# A minibinder against the molybdopterin synthase catalytic subunit

The binder covers a patch on the molybdopterin synthase catalytic subunit of a Verrucomicrobiota bacterium, where two helices, neighbouring loops and a short strand present a mixture of hydrophobic and polar groups. All structures and binding outcomes here come from computation, and none is a measurement.

Target sequence: MNPDELLITDQPIAGAEAAPWPAGGASGAVVVFWGVVRDLEAGAKIAALDYTAFRPMAEHQFRKILAEARERWPLQRVRVVHRLGVVAVGEASLLVRVESAHRAEAFAAAQFVINELKQRLPIWKEAVM

Starting binder, 63 residues: MREELREFAKELSPEYREAIEEILNKPDFTEEDGFDFADLVLEMYGKDSKKYKKALKIISDNQ

In silico complex, binder last:
């Protein structure tokens, strides 16, 4: 079973994707991050962001990012959901859920994974006015 | 795929030439090696660059 999963979807990200339960028996911490579209992009007011992706390379980069994270922190499970298409202001485009034994590694790994996803995944955004 | 990426490599910074040649000259070149090539382009130019998007286009057209 693969403990790490990337889901790229054209549907709104369901709240259930972030559920802290059930966690595995070894997990004492779950950190959940929601990336939400703000009304300002590059200094301009916007109505939405339009996300596109190259999915095979996104999966490749995700595997590399998670391998790097696991070299640094003992992690139980990581789930990432990224929404594509037009995502309105106030709606979520990204969910990252990190599960670990203790809180320190969950927070540190979540920050690392989020930063690397934004820099390395072939997911791009365009402002919609 | 390999030969299209080799031709494209001529447009890339010589700084990474040795790493690029190592990938392109593997005896059993696979799709994963194409992704490894694209990783180097990503490192050189960033994900928003025309060069990275071109590398991805070559890979996509050969799937």
């Amino acid at each position: 079973m693969n403990p790490d999963e990337l889901l790229i979807t054209d549907q709104p990200i369901a709240g259930a994707e972030a559920a802290p339960w059930p966690a595995g028996g070894a997990s004492g911490a779950v950190v959940v991050f929601w990336g939400v579209v703000r009304d300002l992009e590059a200094g301009a007011k916007i109505a939405a962001l339009d996300y596109t992706a190259f999915r095979p390379m996104a999966e490749h980069q995700f595997r590399k990012i998670l391998a790097e994270a696991r070299e640094r922190w003992p992690l139980q499970r990581v789930r990432v959901v990224h929404r594509l298409g037009v995502v309105a202001v106030g709606e979520a485009s990204l969910l990252v859920r990190v599960e670990s034994a203790h809180r320190a590694e969950a927070f540190a790994a979540a920050q690392f994974v989020i930063n690397e996803l934004k820099q390395r995944l072939p997911i791009w955004k365009e402002a919609v006015m | 795929m390999r030969e299209e990426l080799r031709e494209f490599a001529k447009e890339l910074s010589p700084e990474y030439r040795e790493a690029i040649e190592e990938i392109l000259n593997k005896p059993d070149f696979t799709e994963e090696d194409g992704f490894d090539f694209a990783d180097l382009v990503l490192e050189m130019y960033g994900k928003d660059s025309k060069k990275y998007k071109k590398a991805l286009k070559i890979i996509s057209d050969n799937q």

The binder's third helix lies along target Pro56, Met57, His60, Gln61 and Lys64, and reaches Arg120. The following loop meets the target backbone from Lys118 to Trp124, and the fourth helix rests on target Phe54, Met57 and Trp124. Each design adds substitutions to the parent, meaning the best binder so far.

## F35Y and K47N

Relative to the parent, F35Y with K47N makes the predicted interaction much weaker. Binder Lys47 hydrogen-bonds to the backbone of target Lys118, Leu121 and Ile123. The shorter, uncharged Asn keeps Leu121 and finds Gln119 and the Trp124 side chain, but loses Lys118 and Ile123. Binder Tyr35 also loses target Pro56, so either substitution could be responsible.

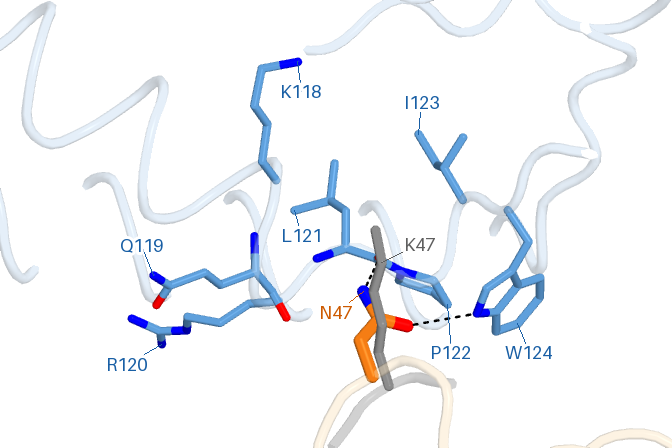
K47N beside target Lys118 through Trp124, with the old side chain gray, the new one orange and target residues blue. The close-ups each come from a single predicted structure, whose polar contacts are dashed; the text counts only contacts that most of the models share.

## Y52S and S60N

With Y52S and S60N on the binder, predicted affinity falls sharply. In the parent, Tyr52 rests on target Trp124 and Ser60 on target Phe54. Replacing a ring with a small polar group may strip away useful packing, but the complex is too uncertain to show new contacts.

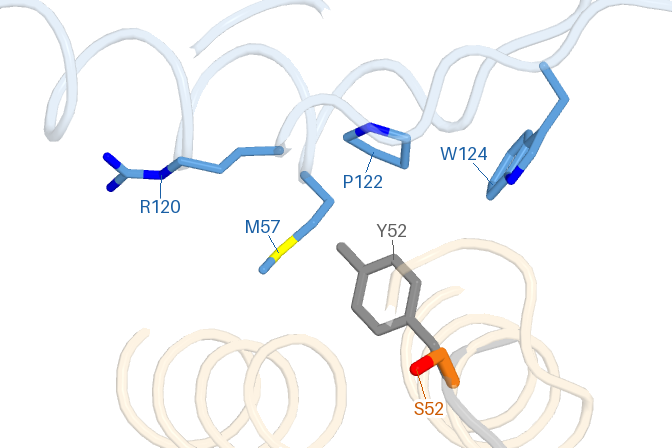
Y52S with target Met57, Arg120, Pro122 and Trp124.

## F35Y and K47Y

When F35Y and K47Y are introduced, modelled binding declines steeply. No reliable binding position emerges. Tyrosine lacks lysine's charged, flexible tip and probably cannot reproduce its backbone bonds, though Tyr35 may also contribute.

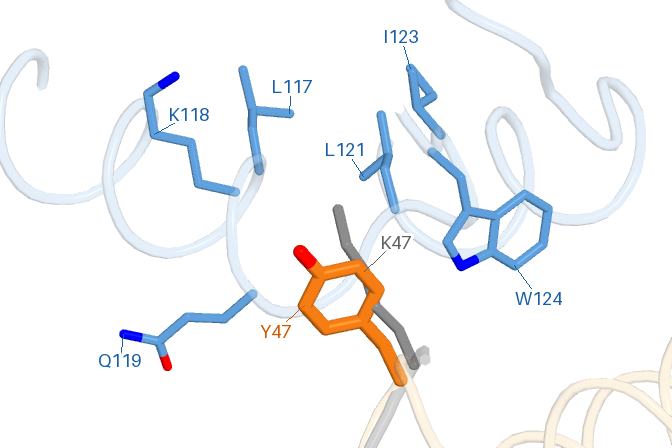
K47Y near target Lys118, Leu121, Ile123 and Trp124.

## K47F and S60A

K47F with S60A makes the computed interaction far weaker. Binder Phe47 lies against target Leu121, Pro122 and Trp124, but the hydrogen bonds at this position vanish, and binder Leu42 leaves target Arg120. Ala60 still touches target Phe54, so the likelier problem is that packing cannot replace the lysine's bonds.

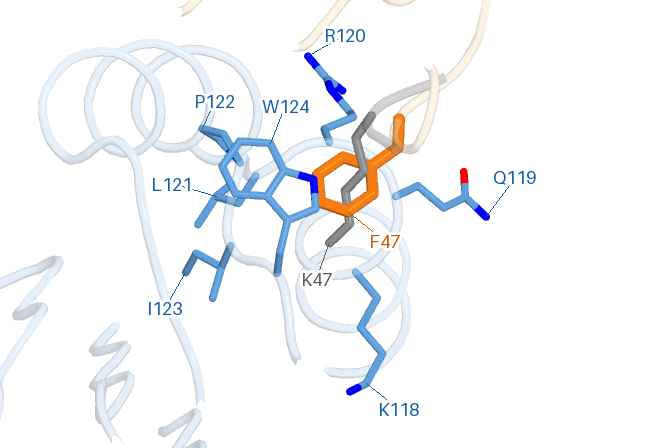
K47F beside target Lys118 through Trp124.

## F35M and L42I

The design carrying F35M and L42I has much lower predicted affinity. The parent's Phe35 covers target Pro56, Met57 and His60, while its Leu42 meets Arg120. Both replacements remain hydrophobic, suggesting that shape matters, but the model cannot place this binder with confidence.

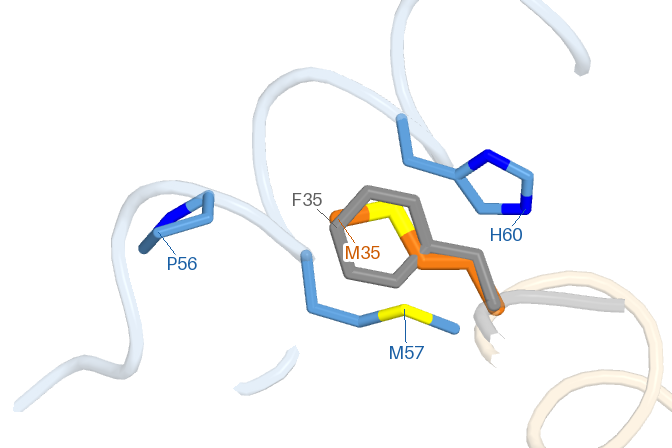
F35M with target Pro56, Met57 and His60.

## A9M and F35L

When A9M and F35L enter the parent, predicted binding holds roughly steady. Binder position 9 has no lasting target contact either way. Leu35 covers the same target residues as Phe35, so a ring seems unnecessary there. Binder Asp48 gains a hydrogen bond to target Trp124, and binder Tyr52 reaches Met57, with no net benefit.

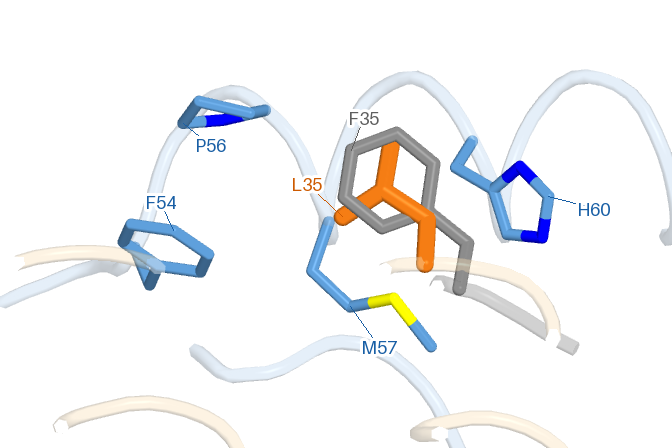
F35L with target Phe54, Pro56, Met57 and His60.

## F35L and S60D

F35L with S60D leaves the modelled interaction about as strong as the parent's. Binder Leu35 keeps target Met57 and His60 but misses Pro56, and the extra Asp48 and Tyr52 contacts recur. Asp60 touches target Phe54 as serine does, so this position appears to tolerate a charge. The starting binder remains the parent.

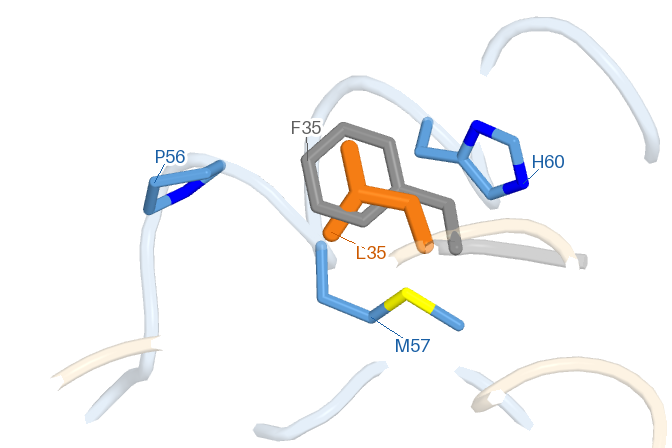
F35L with target Pro56, Met57 and His60.

## F35M and L42F

With F35M and L42F, predicted affinity decreases. Binder Met35 and Phe42 keep their predecessors' target partners, and Asp48 again bonds to target Trp124. These contacts do not explain the decline.

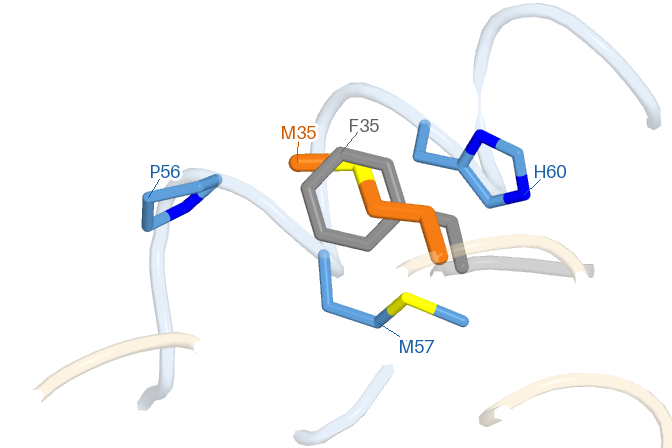
F35M with target Pro56, Met57 and His60.

## D48S and L56R

Introducing D48S and L56R greatly reduces modelled binding. The parent's Asp48 only grazes target Trp124, whereas its Leu56 nestles among Phe54, Met57 and Trp124. Burying arginine's charge there is a plausible cause, although the new arrangement is unresolved.

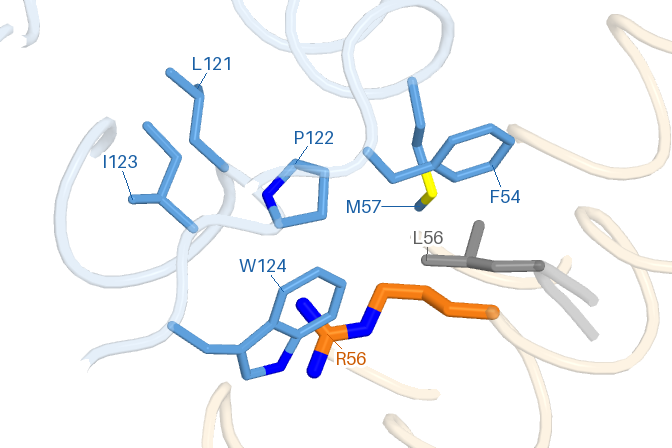
L56R near target Phe54, Met57 and Trp124.

## I59D and S60V

I59D with S60V makes the predicted interaction much weaker. Both binder positions touch target Phe54 in the parent, and the new design finds no dependable placement. Aspartate removes a hydrophobic contact surface, and branched valine can be awkward in a helix, so both are suspects.

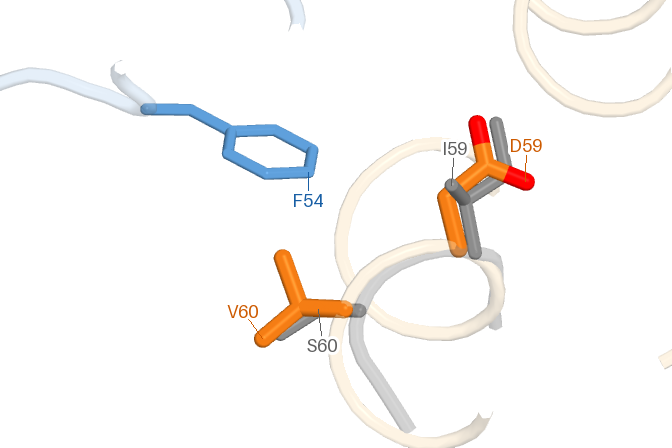
I59D and S60V beside target Phe54.

## A38I and K47R

The A38I and K47R design has lower computed affinity than the parent. Binder Arg47 keeps lysine's backbone partners, Ile38 still meets target Met57, and Asp48 bonds to target Trp124. Extra bulk could strain the fit, but the contacts reveal no cause.

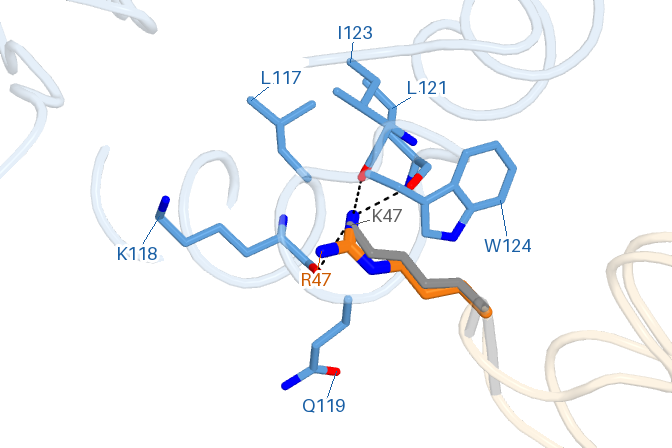
K47R near target Lys118, Leu121, Ile123 and Trp124.

## F29I and Y52V

When F29I and Y52V are introduced, predicted binding improves. Neither new side chain holds a steady target contact, so Val52 gives up tyrosine's packing on Trp124. Elsewhere, binder Phe35 reaches target Phe54, while binder Asp36 takes over the His60 hydrogen bond from Asp39 and forms a salt bridge with target Lys64. The benefit may come indirectly from a shift in seating. This design becomes the parent.

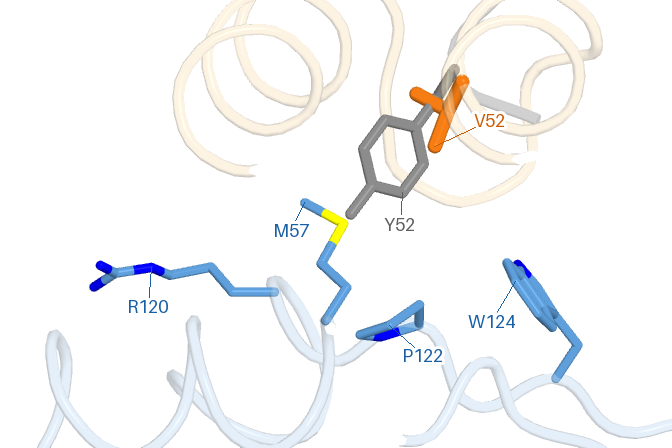
Y52V with target Met57, Arg120, Pro122 and Trp124.

## E32D and D36G

Relative to the new parent, E32D with D36G greatly weakens the modelled interaction. Binder Glu32 and Asp36 both hydrogen-bond to target His60, and they pair with Arg63 and Lys64 respectively. The shorter Asp32 and Gly36 lose all of this. Binder Asp39 returns to His60, apparently too little compensation, and glycine may also loosen the helix.

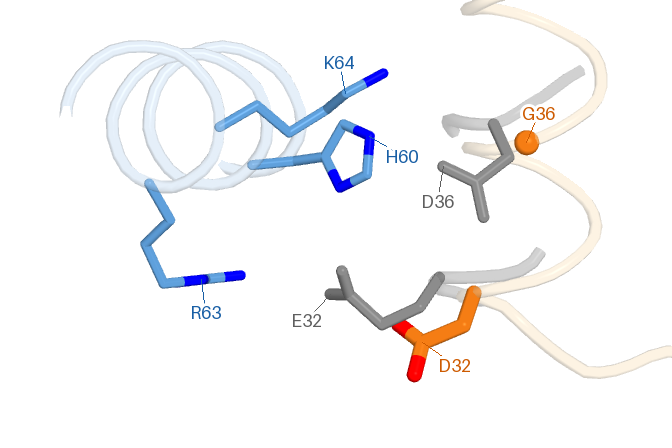
E32D and D36G with target His60, Arg63 and Lys64.

## F35L and V52F

With F35L and V52F on the binder, predicted affinity increases. Where valine had no steady partner, Phe52 packs against target Met57, Pro122 and Trp124. Leu35 loses only Phe54. Binder Leu42 gains target Gln61, and Asp39 regains His60 as Asp36 releases His60 and Lys64. Earlier F35L designs were neutral, making Phe52 the likelier contributor, though it is not tested alone. Both substitutions are carried forward.

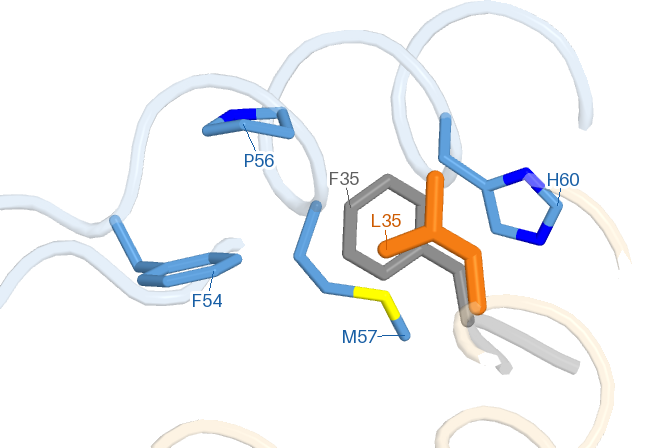
F35L with target Phe54, Pro56, Met57 and His60.

## E32R and D39E

Adding E32R and D39E causes a large decline in computed binding. Binder Glu39 keeps the His60 bond and Lys64 salt bridge but loses the bond to target Gln61. Position 32 only brushes His60 before and after, yet arginine may be repelled by nearby target Arg63 and Lys64.

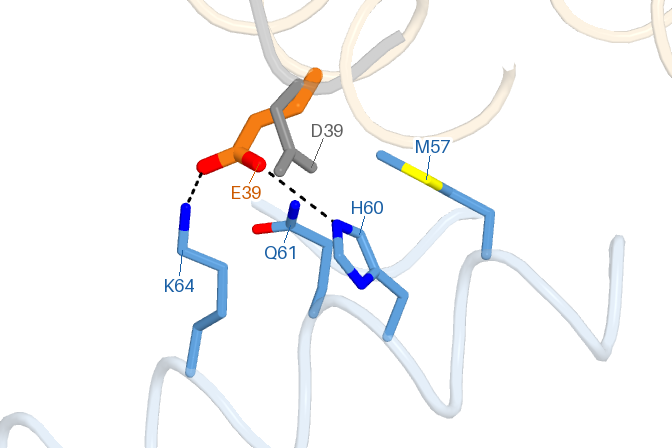
D39E with target Met57, His60, Gln61 and Lys64.

## L42A and L56D

L42A with L56D makes the predicted interaction far weaker. The model settles on no trustworthy complex. Alanine probably cannot span target Gln61 and Arg120 as leucine does, while aspartate would put a charge among target Phe54, Met57 and Trp124, echoing L56R.

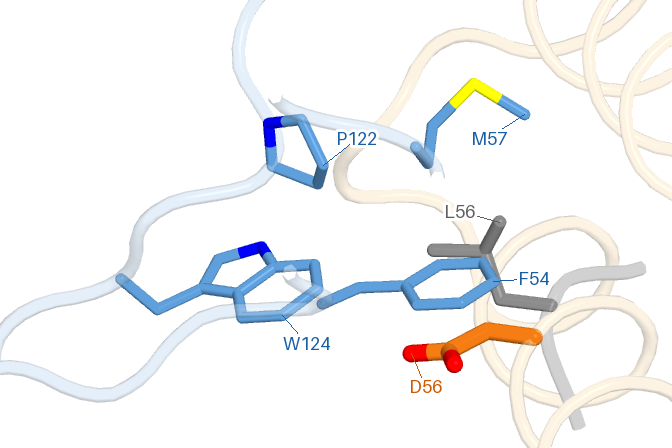
L56D with target Phe54, Met57, Pro122 and Trp124.

## A38V and F52Y

For the design with A38V and F52Y, modelled affinity drops sharply. Binder Tyr52 keeps target Trp124 but loses Met57 and Pro122, and binder Leu35 loses Pro56. Val38 still touches Met57. The hydroxyl may suit this hydrophobic patch poorly, or valine's bulk may displace its neighbours.

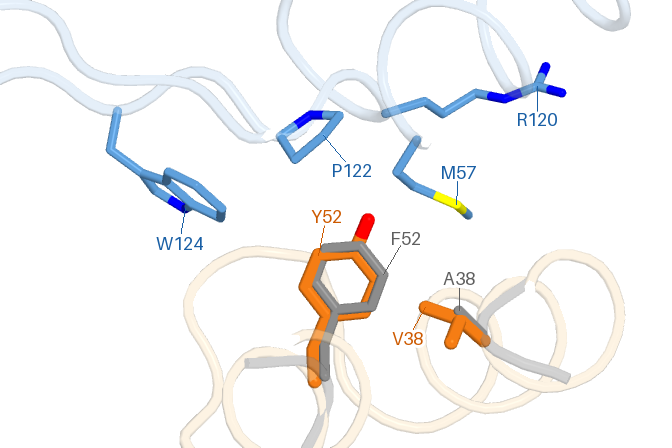
A38V and F52Y with target Met57, Arg120, Pro122 and Trp124.

## E31L and D39T

When E31L and D39T are introduced, predicted binding improves. Binder position 31 loses its faint contact with target Pro56. Thr39 gives up the Lys64 salt bridge and His60 bond, but still bonds to Gln61 and packs on Lys64, while binder Asp36 takes up His60. A neutral side chain may be cheaper to bury here, though Leu31 could also help by favouring a helix. This design becomes the parent.

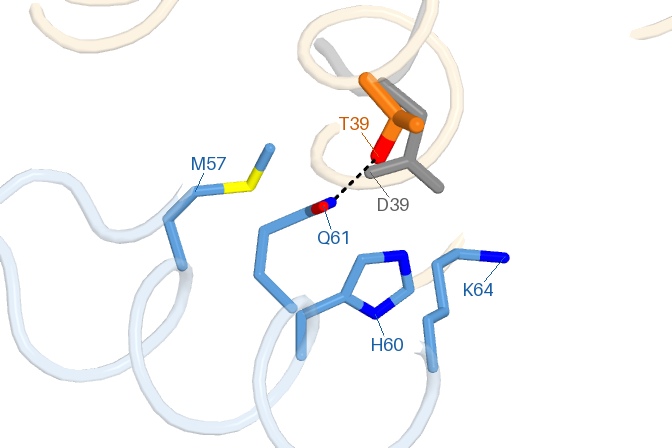
D39T with target Met57, His60, Gln61 and Lys64.

## L12V and L42V

L12V with L42V weakens the computed interaction. Binder position 12 has no steady target contact either way. Val42 only skims the Gln61 and Arg120 surfaces that leucine covers, suggesting it is too short. Binder Lys47 also loses its bond to target Leu121, despite touching Gln119, and a restored salt bridge between Asp36 and target Lys64 does not make up the difference.

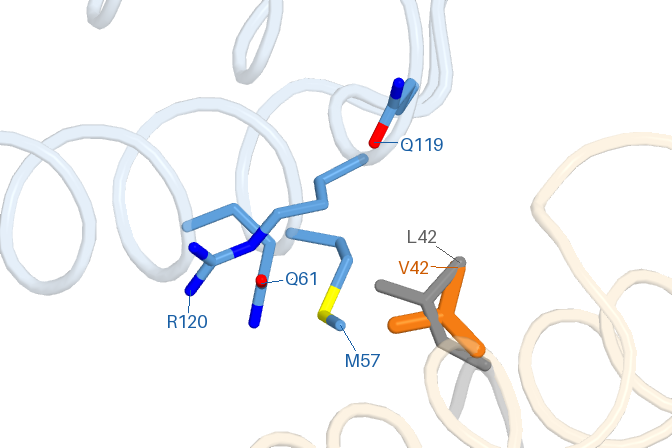
L42V with target Met57, Gln61, Gln119 and Arg120.

## What this target wants from a binder

The best design carries F29I, E31L, F35L, D39T and Y52F, the last reached through valine. Its modelled interface is confident, and it is predicted to bind far better than the starting binder.

Final sequence: MREELREFAKELSPEYREAIEEILNKPDITLEDGLDFATLVLEMYGKDSKKFKKALKIISDNQ

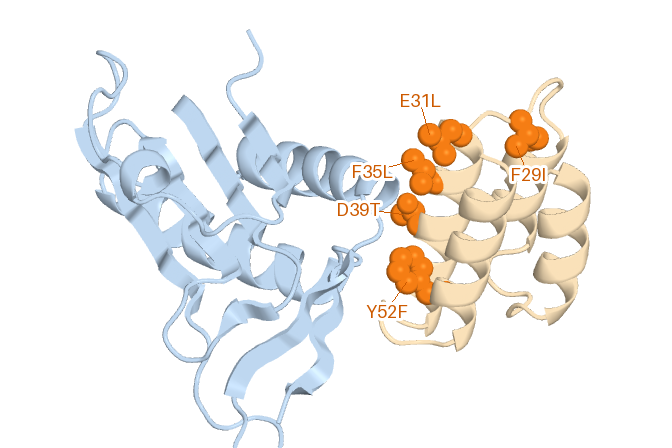
The whole final complex, with the target pale blue, the binder pale orange and side chains that differ from the start as orange spheres.

The predictions favour a hydrophobic centre around target Met57 and Trp124: binder Leu35 or Phe35, a small Ala38, Phe52 and Leu56, with Lys53 also lying on Trp124. Leu42 supplies the reach to target Gln61 and Arg120. In the binder's loop, they favour Lys47 for bonding to the target backbone, beside Asp48, which bonds to Trp124.

Along target His60, Arg63 and Lys64, they favour acidic binder residues at 32 and 36. At 39, threonine suffices, and keeping the bond to target Gln61 may matter more than a salt bridge.

The predictions argue against charge at binder position 56, larger residues at 38, replacing Leu42 or Lys47, and shortening or reversing the acids at 32 and 36. Because every design changes two residues together, these preferences are inferences from pairs.